# Side-chain substitutions in a nanobody against Cas2

The target is the CRISPR-associated endoribonuclease Cas2 from Pseudomonadota.

Target sequence: MPLYVISYDLRAPNKDYQPLWDEMDRLGGHKPLQSVYFLNVNTAKAATLREHLAKFIDDNDQLIVVPFDDRPAHQKANSGTNDWINSNL

Starting nanobody, numbered sequentially along the chain: QVQLQESGGGLVQAGGSLRLSCAASGNTSSIEAVGWYRQAPGKERELVASIFGDGTTYYADSVKGRFTISRDNAKNTVYLQMNSLKPEDTAVYYCAASELYSPRLDKLAERDYAYWGQGTQVTVSS

Predicted structure:
């Protein structure tokens, strides 16, 4: 039951990306860095989660979805990052 | 990739029972959630019950205590046991499947379900 780190590069200057952040927050996500989310989502494949999130971004946007099962190390991540990791790992 | 087929609908008197079946075929190992929806004439489709890959369930308030969702993994089939049926339960019942869920949610939104059956009619007469 993997946890995911999501990293993105959003390139559509006129697109409202709030629906993307709202969806990741709805899924119980945490934003440890400006362009990164942690998610706890059950899928058989990372591609399933990528396809789901792709609905909320532009065709030219970049997105990577990486499962993890060990505690991430971080430096100066956003407030609440350790609490999220402790509650989901 | 996943096909769903409902069965078990029909006409029943108020107070009676029916069991709906949702048989899945295709890439069934990718299914992480199954939900039963219903749509009465002139009304929006509504979630009735869900079962998730970890076995947890959700029920709408209108059916709690009367309906039970269950799964038989050997048959790739999800059931909705409907007891103490009321005329307001009359609707077309759809099963739907999602390839993802989050344990942080009580229930999935309708848009999370990628696969849908054709529906089975349930009619409850007074």
């Amino acid at each position: 039951m993997p946890l995911y780190v999501i990293s993105y590069d959003l390139r559509a200057p006129n697109k409202d990306y709030q629906p993307l952040w709202d969806e990741m927050d709805r899924l119980g996500g945490h934003k440890p860095l400006q362009s990164v989310y942690f998610l706890n989502v059950n899928t058989a494949k990372a591609a399933t989660l990528r396809e789901h999130l792709a609905k909320f971004i532009d065709d030219n946007d970049q997105l990577i979805v990486v499962p993890f099962d060990d505690r991430p190390a971080h430096q100066k991540a956003n407030s609440g990052t350790n609490d999220w990791i402790n509650s989901n790992l | 990739q996943v096909q769903l087929q409902e069965s078990g609908g029909g006409l029943v008197q108020a107070g009676g029972s029916l069991r709906l079946s949702c048989a899945a075929s295709g890439n069934t190992s990718s299914i992480e959630a199954v939900g039963w929806y219903r749509q009465a004439p002139g009304k929006e489709r509504e979630l009735v019950a869900s079962i998730f890959g970890d076995g947890t369930t959700y029920y709408a308030d209108s059916v709690k205590g009367r309906f039970t969702i269950s799964r038989d993994n050997a048959k790739n089939t999800v059931y909705l046991q409907m007891n103490s049926l009321k005329p307001e339960d009359t609707a077309v019942y759809y099963c739907a499947a999602s390839e993802l869920y989050s344990p942080r949610l009580d229930k999935l939104a309708e848009r999370d379900y990628a696969y849908w059956g054709q529906g089975t009619q349930v009619t409850v007469s007074s």

Every structure here, and every rise, fall or tie in binding, is a computational estimate rather than a measurement.

## The CDR3 loop

Trial 1. What happens when the nanobody changes Leu100 to Gly and Asp112 to Leu? Leu100 rests against the target's Val41 and His52, while Asp112 forms a salt bridge with Arg26 of Cas2, close to its Glu23.

Result: Computed binding goes down, and the starting design remains the baseline. The variant cannot be placed reliably. Losing either the hydrophobic contact or the charge pair could be responsible.

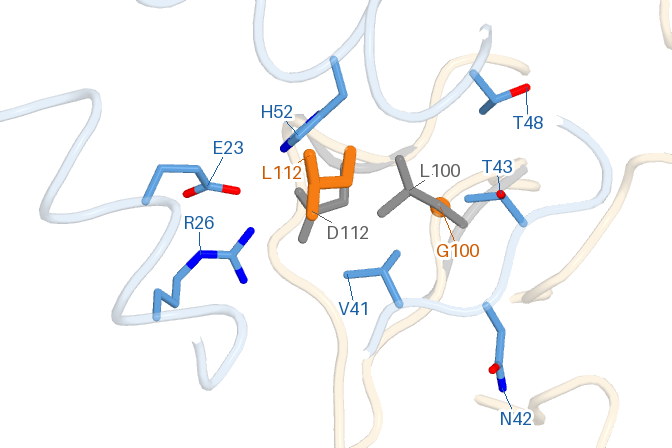
Leu100 to Gly and Asp112 to Leu, overlaid on the earlier pose near target Glu23, Arg26, Val41 and His52, with old side chains gray, new ones orange and target residues blue. The close-ups each come from a single predicted structure, whose polar contacts are dashed; the text counts only contacts that most of the models share.

Trial 2. What does Arg104 to Trp do? The arginine lies against the target's Gly28 and hydrogen-bonds to its Asn88.

Result: Computed binding holds steady, so the baseline stays. Tryptophan keeps both interactions and adds packing with the target's Leu27 and Asn88, suggesting that neither positive charge nor extra surface matters much here.

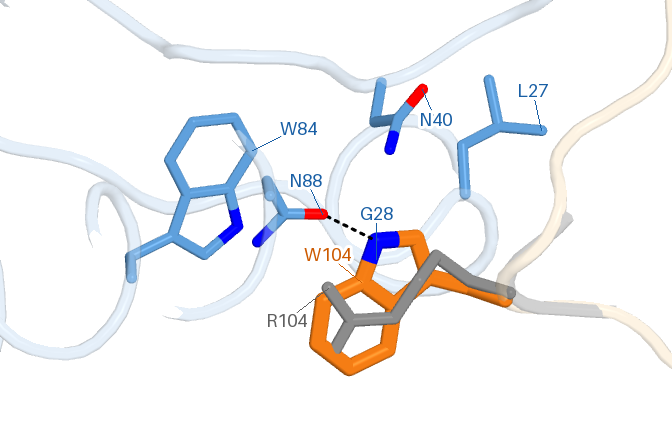
Arg104 to Trp beside target Leu27, Gly28 and Asn88.

Trial 3. How does Tyr101 to Leu fare? Tyr101 leans on the target's Asn42 and hydrogen-bonds to it, including backbone to backbone.

Result: Computed binding is about level, and the substitution is not kept. The nanobody docks differently, with Leu101 making a backbone hydrogen bond to the target's Arg26 and touching Thr43, Leu49 and His52. The tie therefore says little about leucine in the original pose.

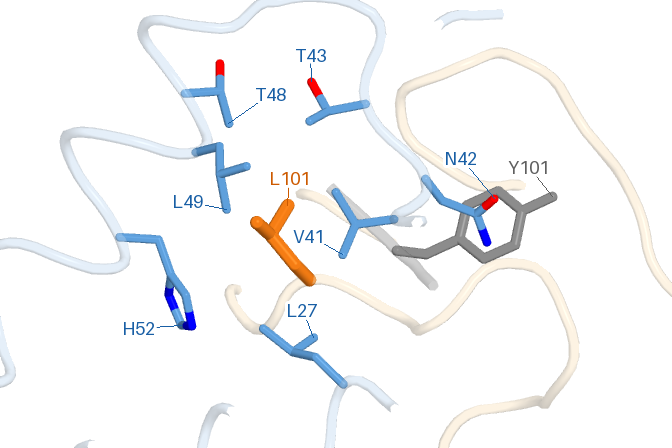
Tyr101 to Leu with target Asn42, Thr43, Leu49 and His52.

Trial 4. What comes of Leu100 to Phe, at the position facing the target's Val41 and His52?

Result: Computed binding goes up sharply, and this becomes the baseline. Phe100 keeps both neighbors and also reaches the target's Thr48, while the nanobody's Glu99 gains a backbone hydrogen bond to Thr43 of Cas2. The broad, flat ring probably covers this patch more fully than leucine.

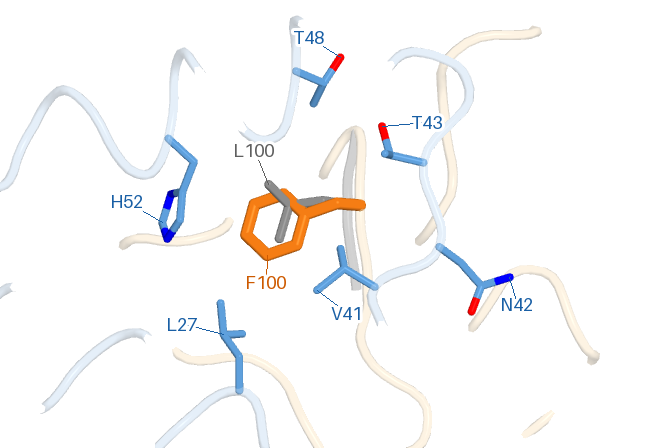
Leu100 to Phe among target Val41, Thr48 and His52.

Trial 5. What if Tyr101 to Asn is combined with Arg104 to Thr? Tyr101 has side-chain contact and a backbone hydrogen bond with the target's Asn42, and Arg104 meets its Gly28 and Asn88.

Result: There is no real change in computed binding, and neither is kept. Asn101 retains the backbone bond, and Thr104 hydrogen-bonds to the target backbone at Arg26 and Gly28. These new bonds may offset losses elsewhere, such as the one from the nanobody's Ser102 to the target's Leu27.

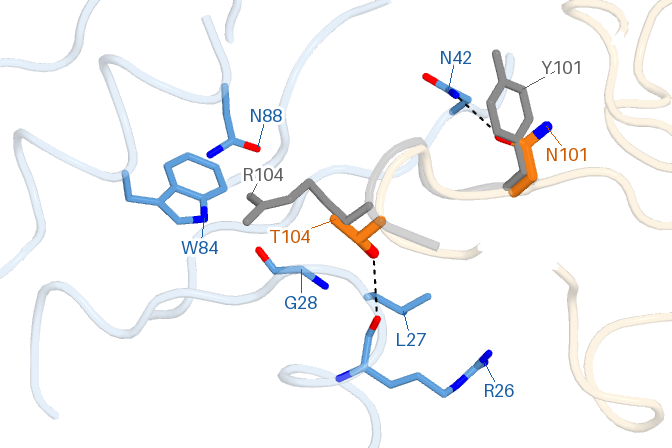
Tyr101 to Asn and Arg104 to Thr near target Arg26, Gly28, Asn42 and Asn88.

## Around the target's Arg26 and Val41

Trial 6. What is the effect of Leu105 to Asn? The leucine sits against the target's Arg26.

Result: Computed binding goes down steeply, with no dependable pose, and Leu105 stays. Arginine has a hydrocarbon stem beneath its charged tip, which leucine probably covers better than a polar amide can.

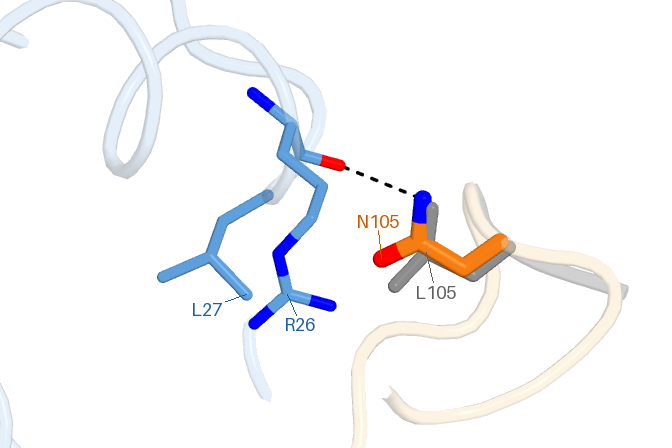
Leu105 to Asn by target Arg26 and Leu27.

Trial 7. How do Phe100 to Leu and Ala109 to Tyr perform together? Phe100 contacts the target's Val41, Thr48 and His52, while Ala109 only grazes its Arg26.

Result: Computed binding goes down, leaving the baseline as it is. Tyr109 makes fuller contact with Arg26, but Leu100 falls short of Thr48. Trial 4 points to the lost ring as the likely cost, and tyrosine's own effect is unknown.

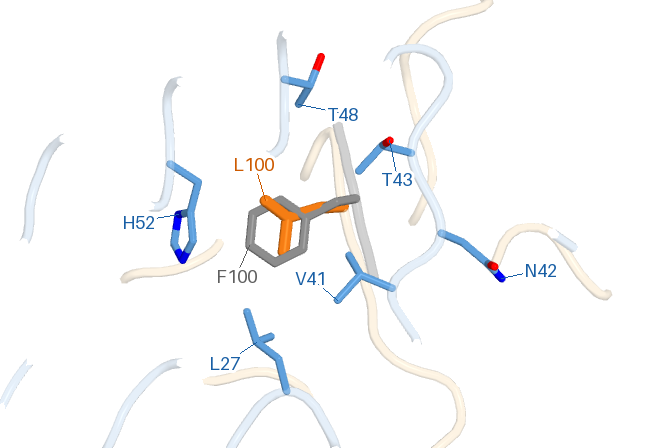
Phe100 to Leu near target Val41, Thr48 and His52.

Trial 8. What about Ala109 to Leu alone, where alanine just brushes the target's Arg26?

Result: Computed binding goes up, and Leu109 joins the baseline. It settles against Arg26, probably because its longer hydrocarbon side chain spans a gap that alanine leaves open.

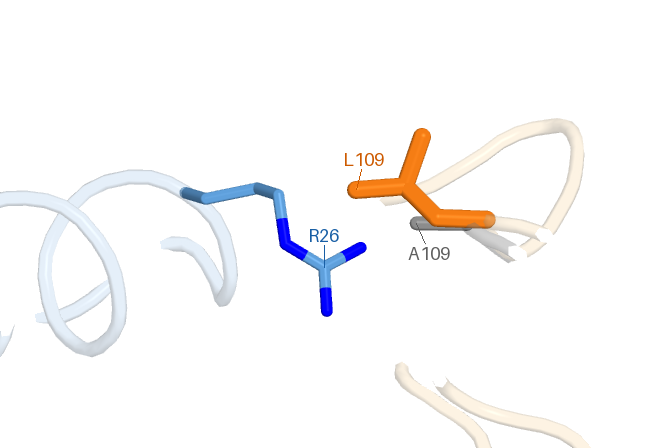
Ala109 to Leu next to target Arg26.

Trial 9. What follows from Phe100 to Asn with Pro103 to Val? In this baseline, Phe100 touches the target's Val41 and His52, and Pro103 its Asn40.

Result: Computed binding goes down heavily, the pose becomes uncertain, and both are discarded. Asparagine offers little hydrophobic surface, and replacing proline may loosen the loop, but their shares cannot be separated.

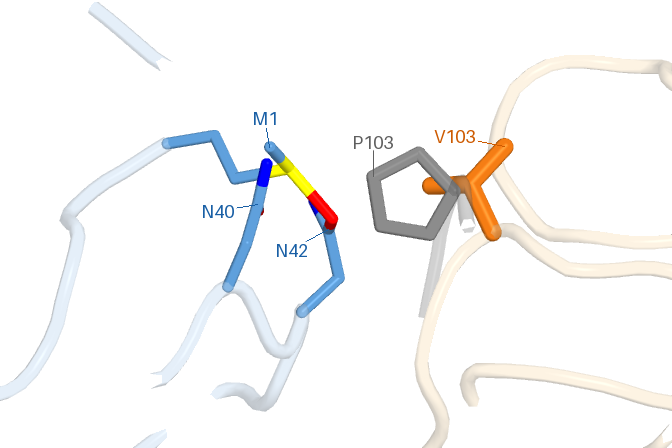
Pro103 to Val, overlaid on the earlier pose near target Asn40 and Asn42.

Trial 10. With Leu109 in place, what does Phe100 to Leu do? The ring currently lies on the target's Val41 and His52.

Result: A large drop in computed binding leaves Phe100 in the baseline. Leucine touches the same residues, so the contacts alone do not explain the fall, though it agrees with the preference seen in trial 4.

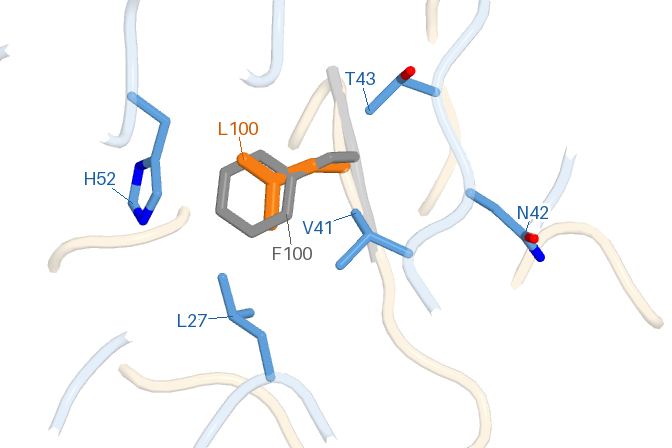
Phe100 to Leu facing target Val41 and His52.

## CDR1 and CDR3

Trial 11. What happens with Ser30 to Leu in CDR1 and Arg104 to Ala in CDR3? Ser30 skims the target's Ala44, and Arg104 rests on its Gly28.

Result: Computed binding goes up, and both enter the baseline. Leu30 lies against the target's Lys45, while Ala104 makes only faint contact. The nanobody's Glu99 and Phe100 now engage the target's Thr48, and its Arg111 reaches Phe56 of Cas2. The interface may be seating more snugly, but neither substitution can be credited alone.

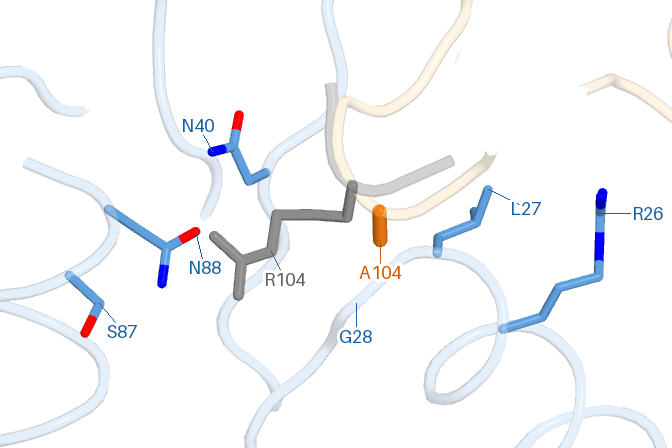
Arg104 to Ala near target Arg26, Leu27 and Gly28.

Trial 12. How does Phe100 to Ile fare alongside Leu109 to Arg? Phe100 covers the target's Val41, Thr48 and His52, and Leu109 contacts its Arg26.

Result: Computed binding goes down by a wide margin, and the baseline stands. Ile100 trades Val41 for the target's Thr43. Arg109 forms a salt bridge with the target's Glu23 but sits near the like-charged Arg26, and the nanobody's Arg111 loses its own bridge to Glu23. Either the lost ring or the rearranged charges could be the cause.

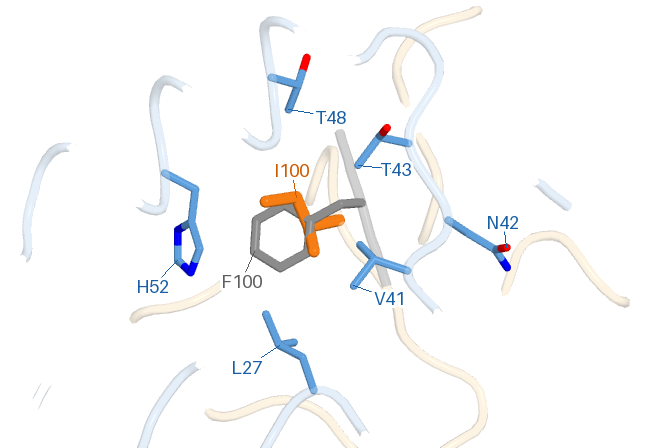
Phe100 to Ile with target Val41, Thr43, Thr48 and His52.

## The Glu23–Arg26 helix and neighboring loops

Trial 13. What does Asp112 to Tyr bring? The aspartate pairs with the target's Arg26 while lying near its like-charged Glu23.

Result: Computed binding goes down strongly, so Asp112 stays. Tyrosine hydrogen-bonds to Glu23 and touches the target's Leu27 and His52, but these contacts apparently cannot replace the salt bridge.

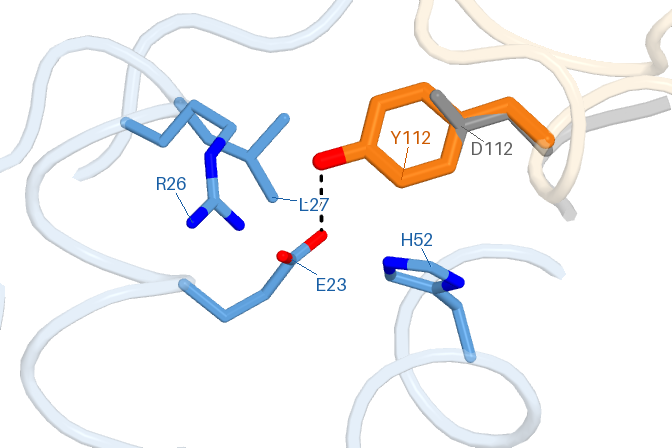
Asp112 to Tyr among target Glu23, Arg26, Leu27 and His52.

Trial 14. What if Tyr101 to Arg accompanies Leu109 to Asp? Tyr101 has backbone and side-chain contact with the target's Asn42, and Leu109 leans on its Arg26.

Result: Computed binding goes down substantially, and neither is adopted. Arg101 keeps only the backbone bond. Asp109 forms a salt bridge with Arg26, yet the nanobody's Ser102 loses its bond to the target's Asn40, and Arg111 leaves the target's Phe56. Either substitution may have unsettled the loop.

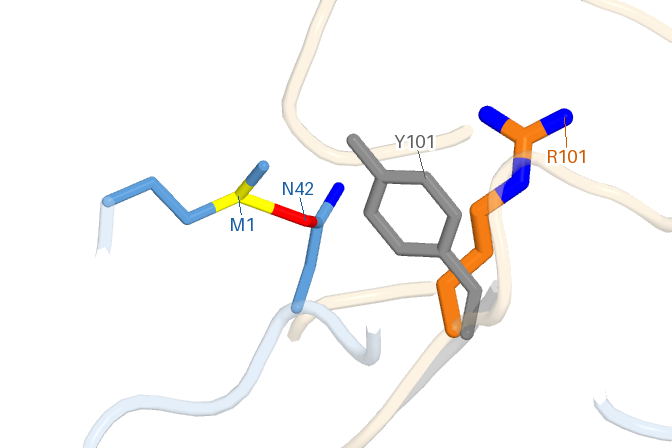
Tyr101 to Arg near target Met1 and Asn42.

Trial 15. How does Leu109 to Lys alone compare, at the position resting on the target's Arg26?

Result: Computed binding is essentially unchanged, and Leu109 stays. Lysine also lies along Arg26. Its hydrocarbon stem probably stands in for leucine, with the charged tip free to point away.

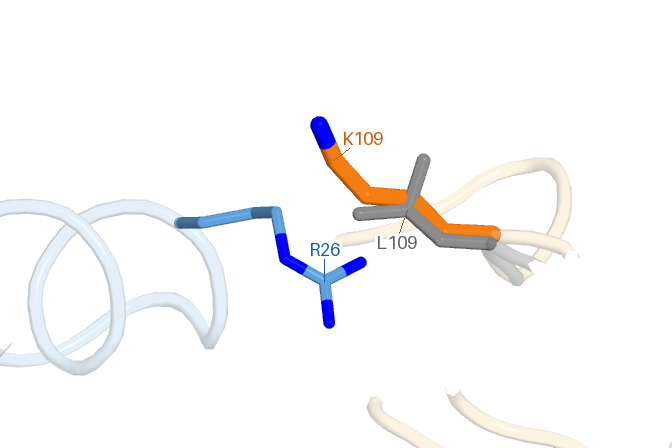
Leu109 to Lys beside target Arg26.

Trial 16. What does Asp112 to Leu do by itself? Asp112 still bridges to the target's Arg26, near its Glu23.

Result: Computed binding goes down markedly, no trustworthy pose emerges, and the baseline holds. With two uncharged replacements faring poorly, the salt bridge seems to outweigh any repulsion from Glu23. This substitution could also account for the drop in trial 1.

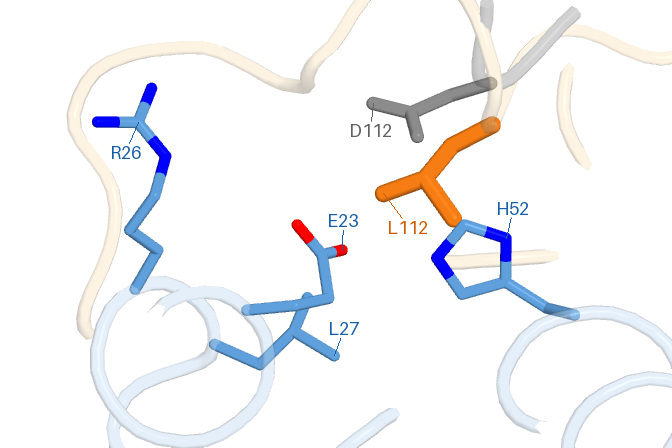
Asp112 to Leu near target Glu23 and Arg26.

Trial 17. What comes of Tyr101 to Asp? The tyrosine lies against the target's Asn42, with their backbones hydrogen-bonded.

Result: Computed binding stays about the same, as does the baseline. Asp101 preserves the backbone bond and hydrogen-bonds to Asn42 in place of the ring's packing. As in trial 5, the backbone link seems more important than the ring.

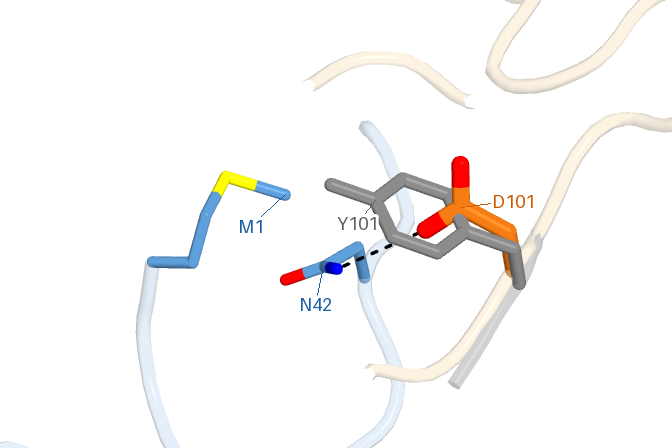
Tyr101 to Asp by target Met1 and Asn42.

Trial 18. What is the effect of Ser102 to Trp? The serine touches the target's Leu27 and hydrogen-bonds to the backbone of its Leu27 and Asn40.

Result: Computed binding goes down sharply, and Ser102 is retained. Tryptophan gives up those bonds for one to the target's Arg26 backbone. The nanobody's Phe100, Leu105 and Arg111 each lose contact with a partner, suggesting that the bulky ring pries the loop away.

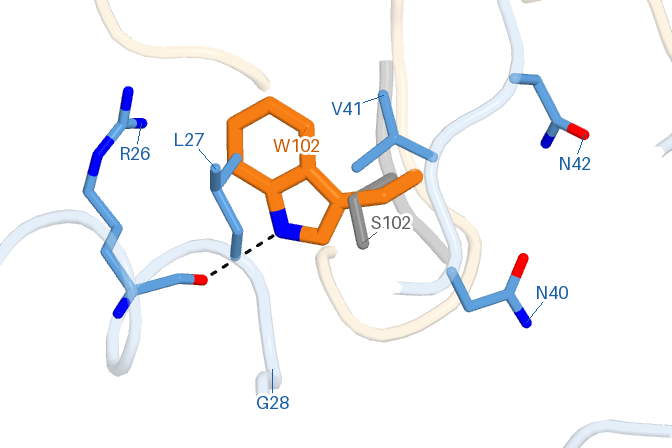
Ser102 to Trp among target Arg26, Leu27, Asn40 and Val41.

Trial 19. How does Leu109 to Pro fare, where leucine meets the target's Arg26?

Result: Computed binding goes down, so leucine remains. Proline still touches Arg26, but the nanobody's Arg111 loses the target's Phe56. Proline's shorter reach or its constraint on the backbone may be responsible.

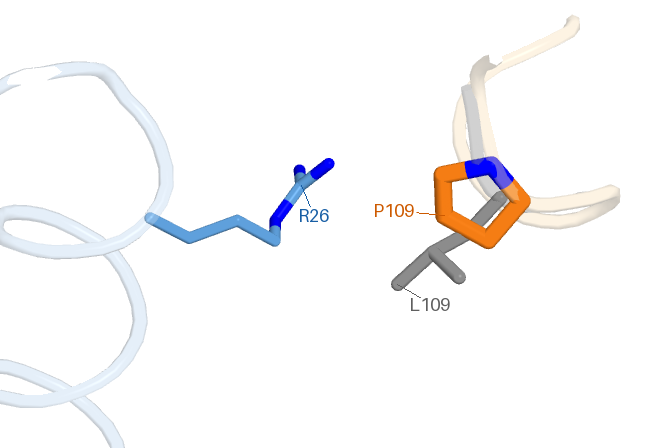
Leu109 to Pro next to target Arg26.

## The whole interface

The best design comes from trial 11 and carries Ser30 to Leu, Leu100 to Phe, Arg104 to Ala and Ala109 to Leu. Its computed binding is far above the starting design's, and its interface is confidently predicted.

Final sequence: QVQLQESGGGLVQAGGSLRLSCAASGNTSLIEAVGWYRQAPGKERELVASIFGDGTTYYADSVKGRFTISRDNAKNTVYLQMNSLKPEDTAVYYCAASEFYSPALDKLLERDYAYWGQGTQVTVSS

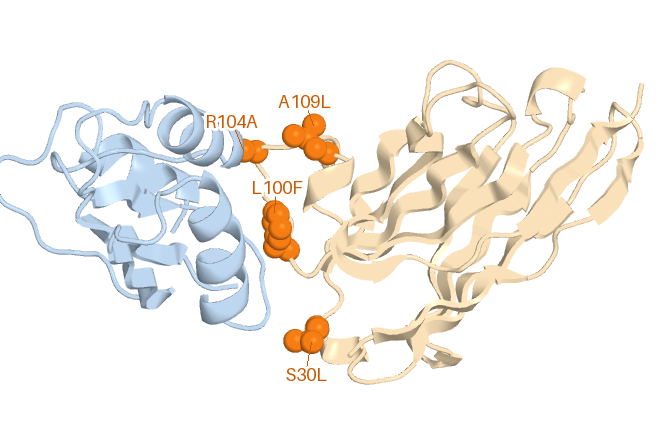
The final complex, with Cas2 pale blue, the nanobody pale orange and side chains that differ from the start as orange spheres.

The predictions favor phenylalanine at nanobody position 100, covering the target's Val41, Thr48 and His52. Around the target's Arg26, they favor a negative charge at 112 and hydrocarbon contact from 105 and 109. Leucine suits both of those positions, and lysine does about as well at 109. At 102, they favor the small serine, which hydrogen-bonds to the target backbone.

Position 101 tolerates small polar side chains while keeping its backbone bond to the target's Asn42, and 104 accepts a range of sizes. Leu30 and Ala104 are supported only as a pair. The nanobody's Glu32, Glu99, Pro103 and Arg111 also contact the target but are never tested individually.

The predictions argue against giving up the ring at 100 or the charge at 112, and against tryptophan at 102, asparagine at 105 or proline at 109.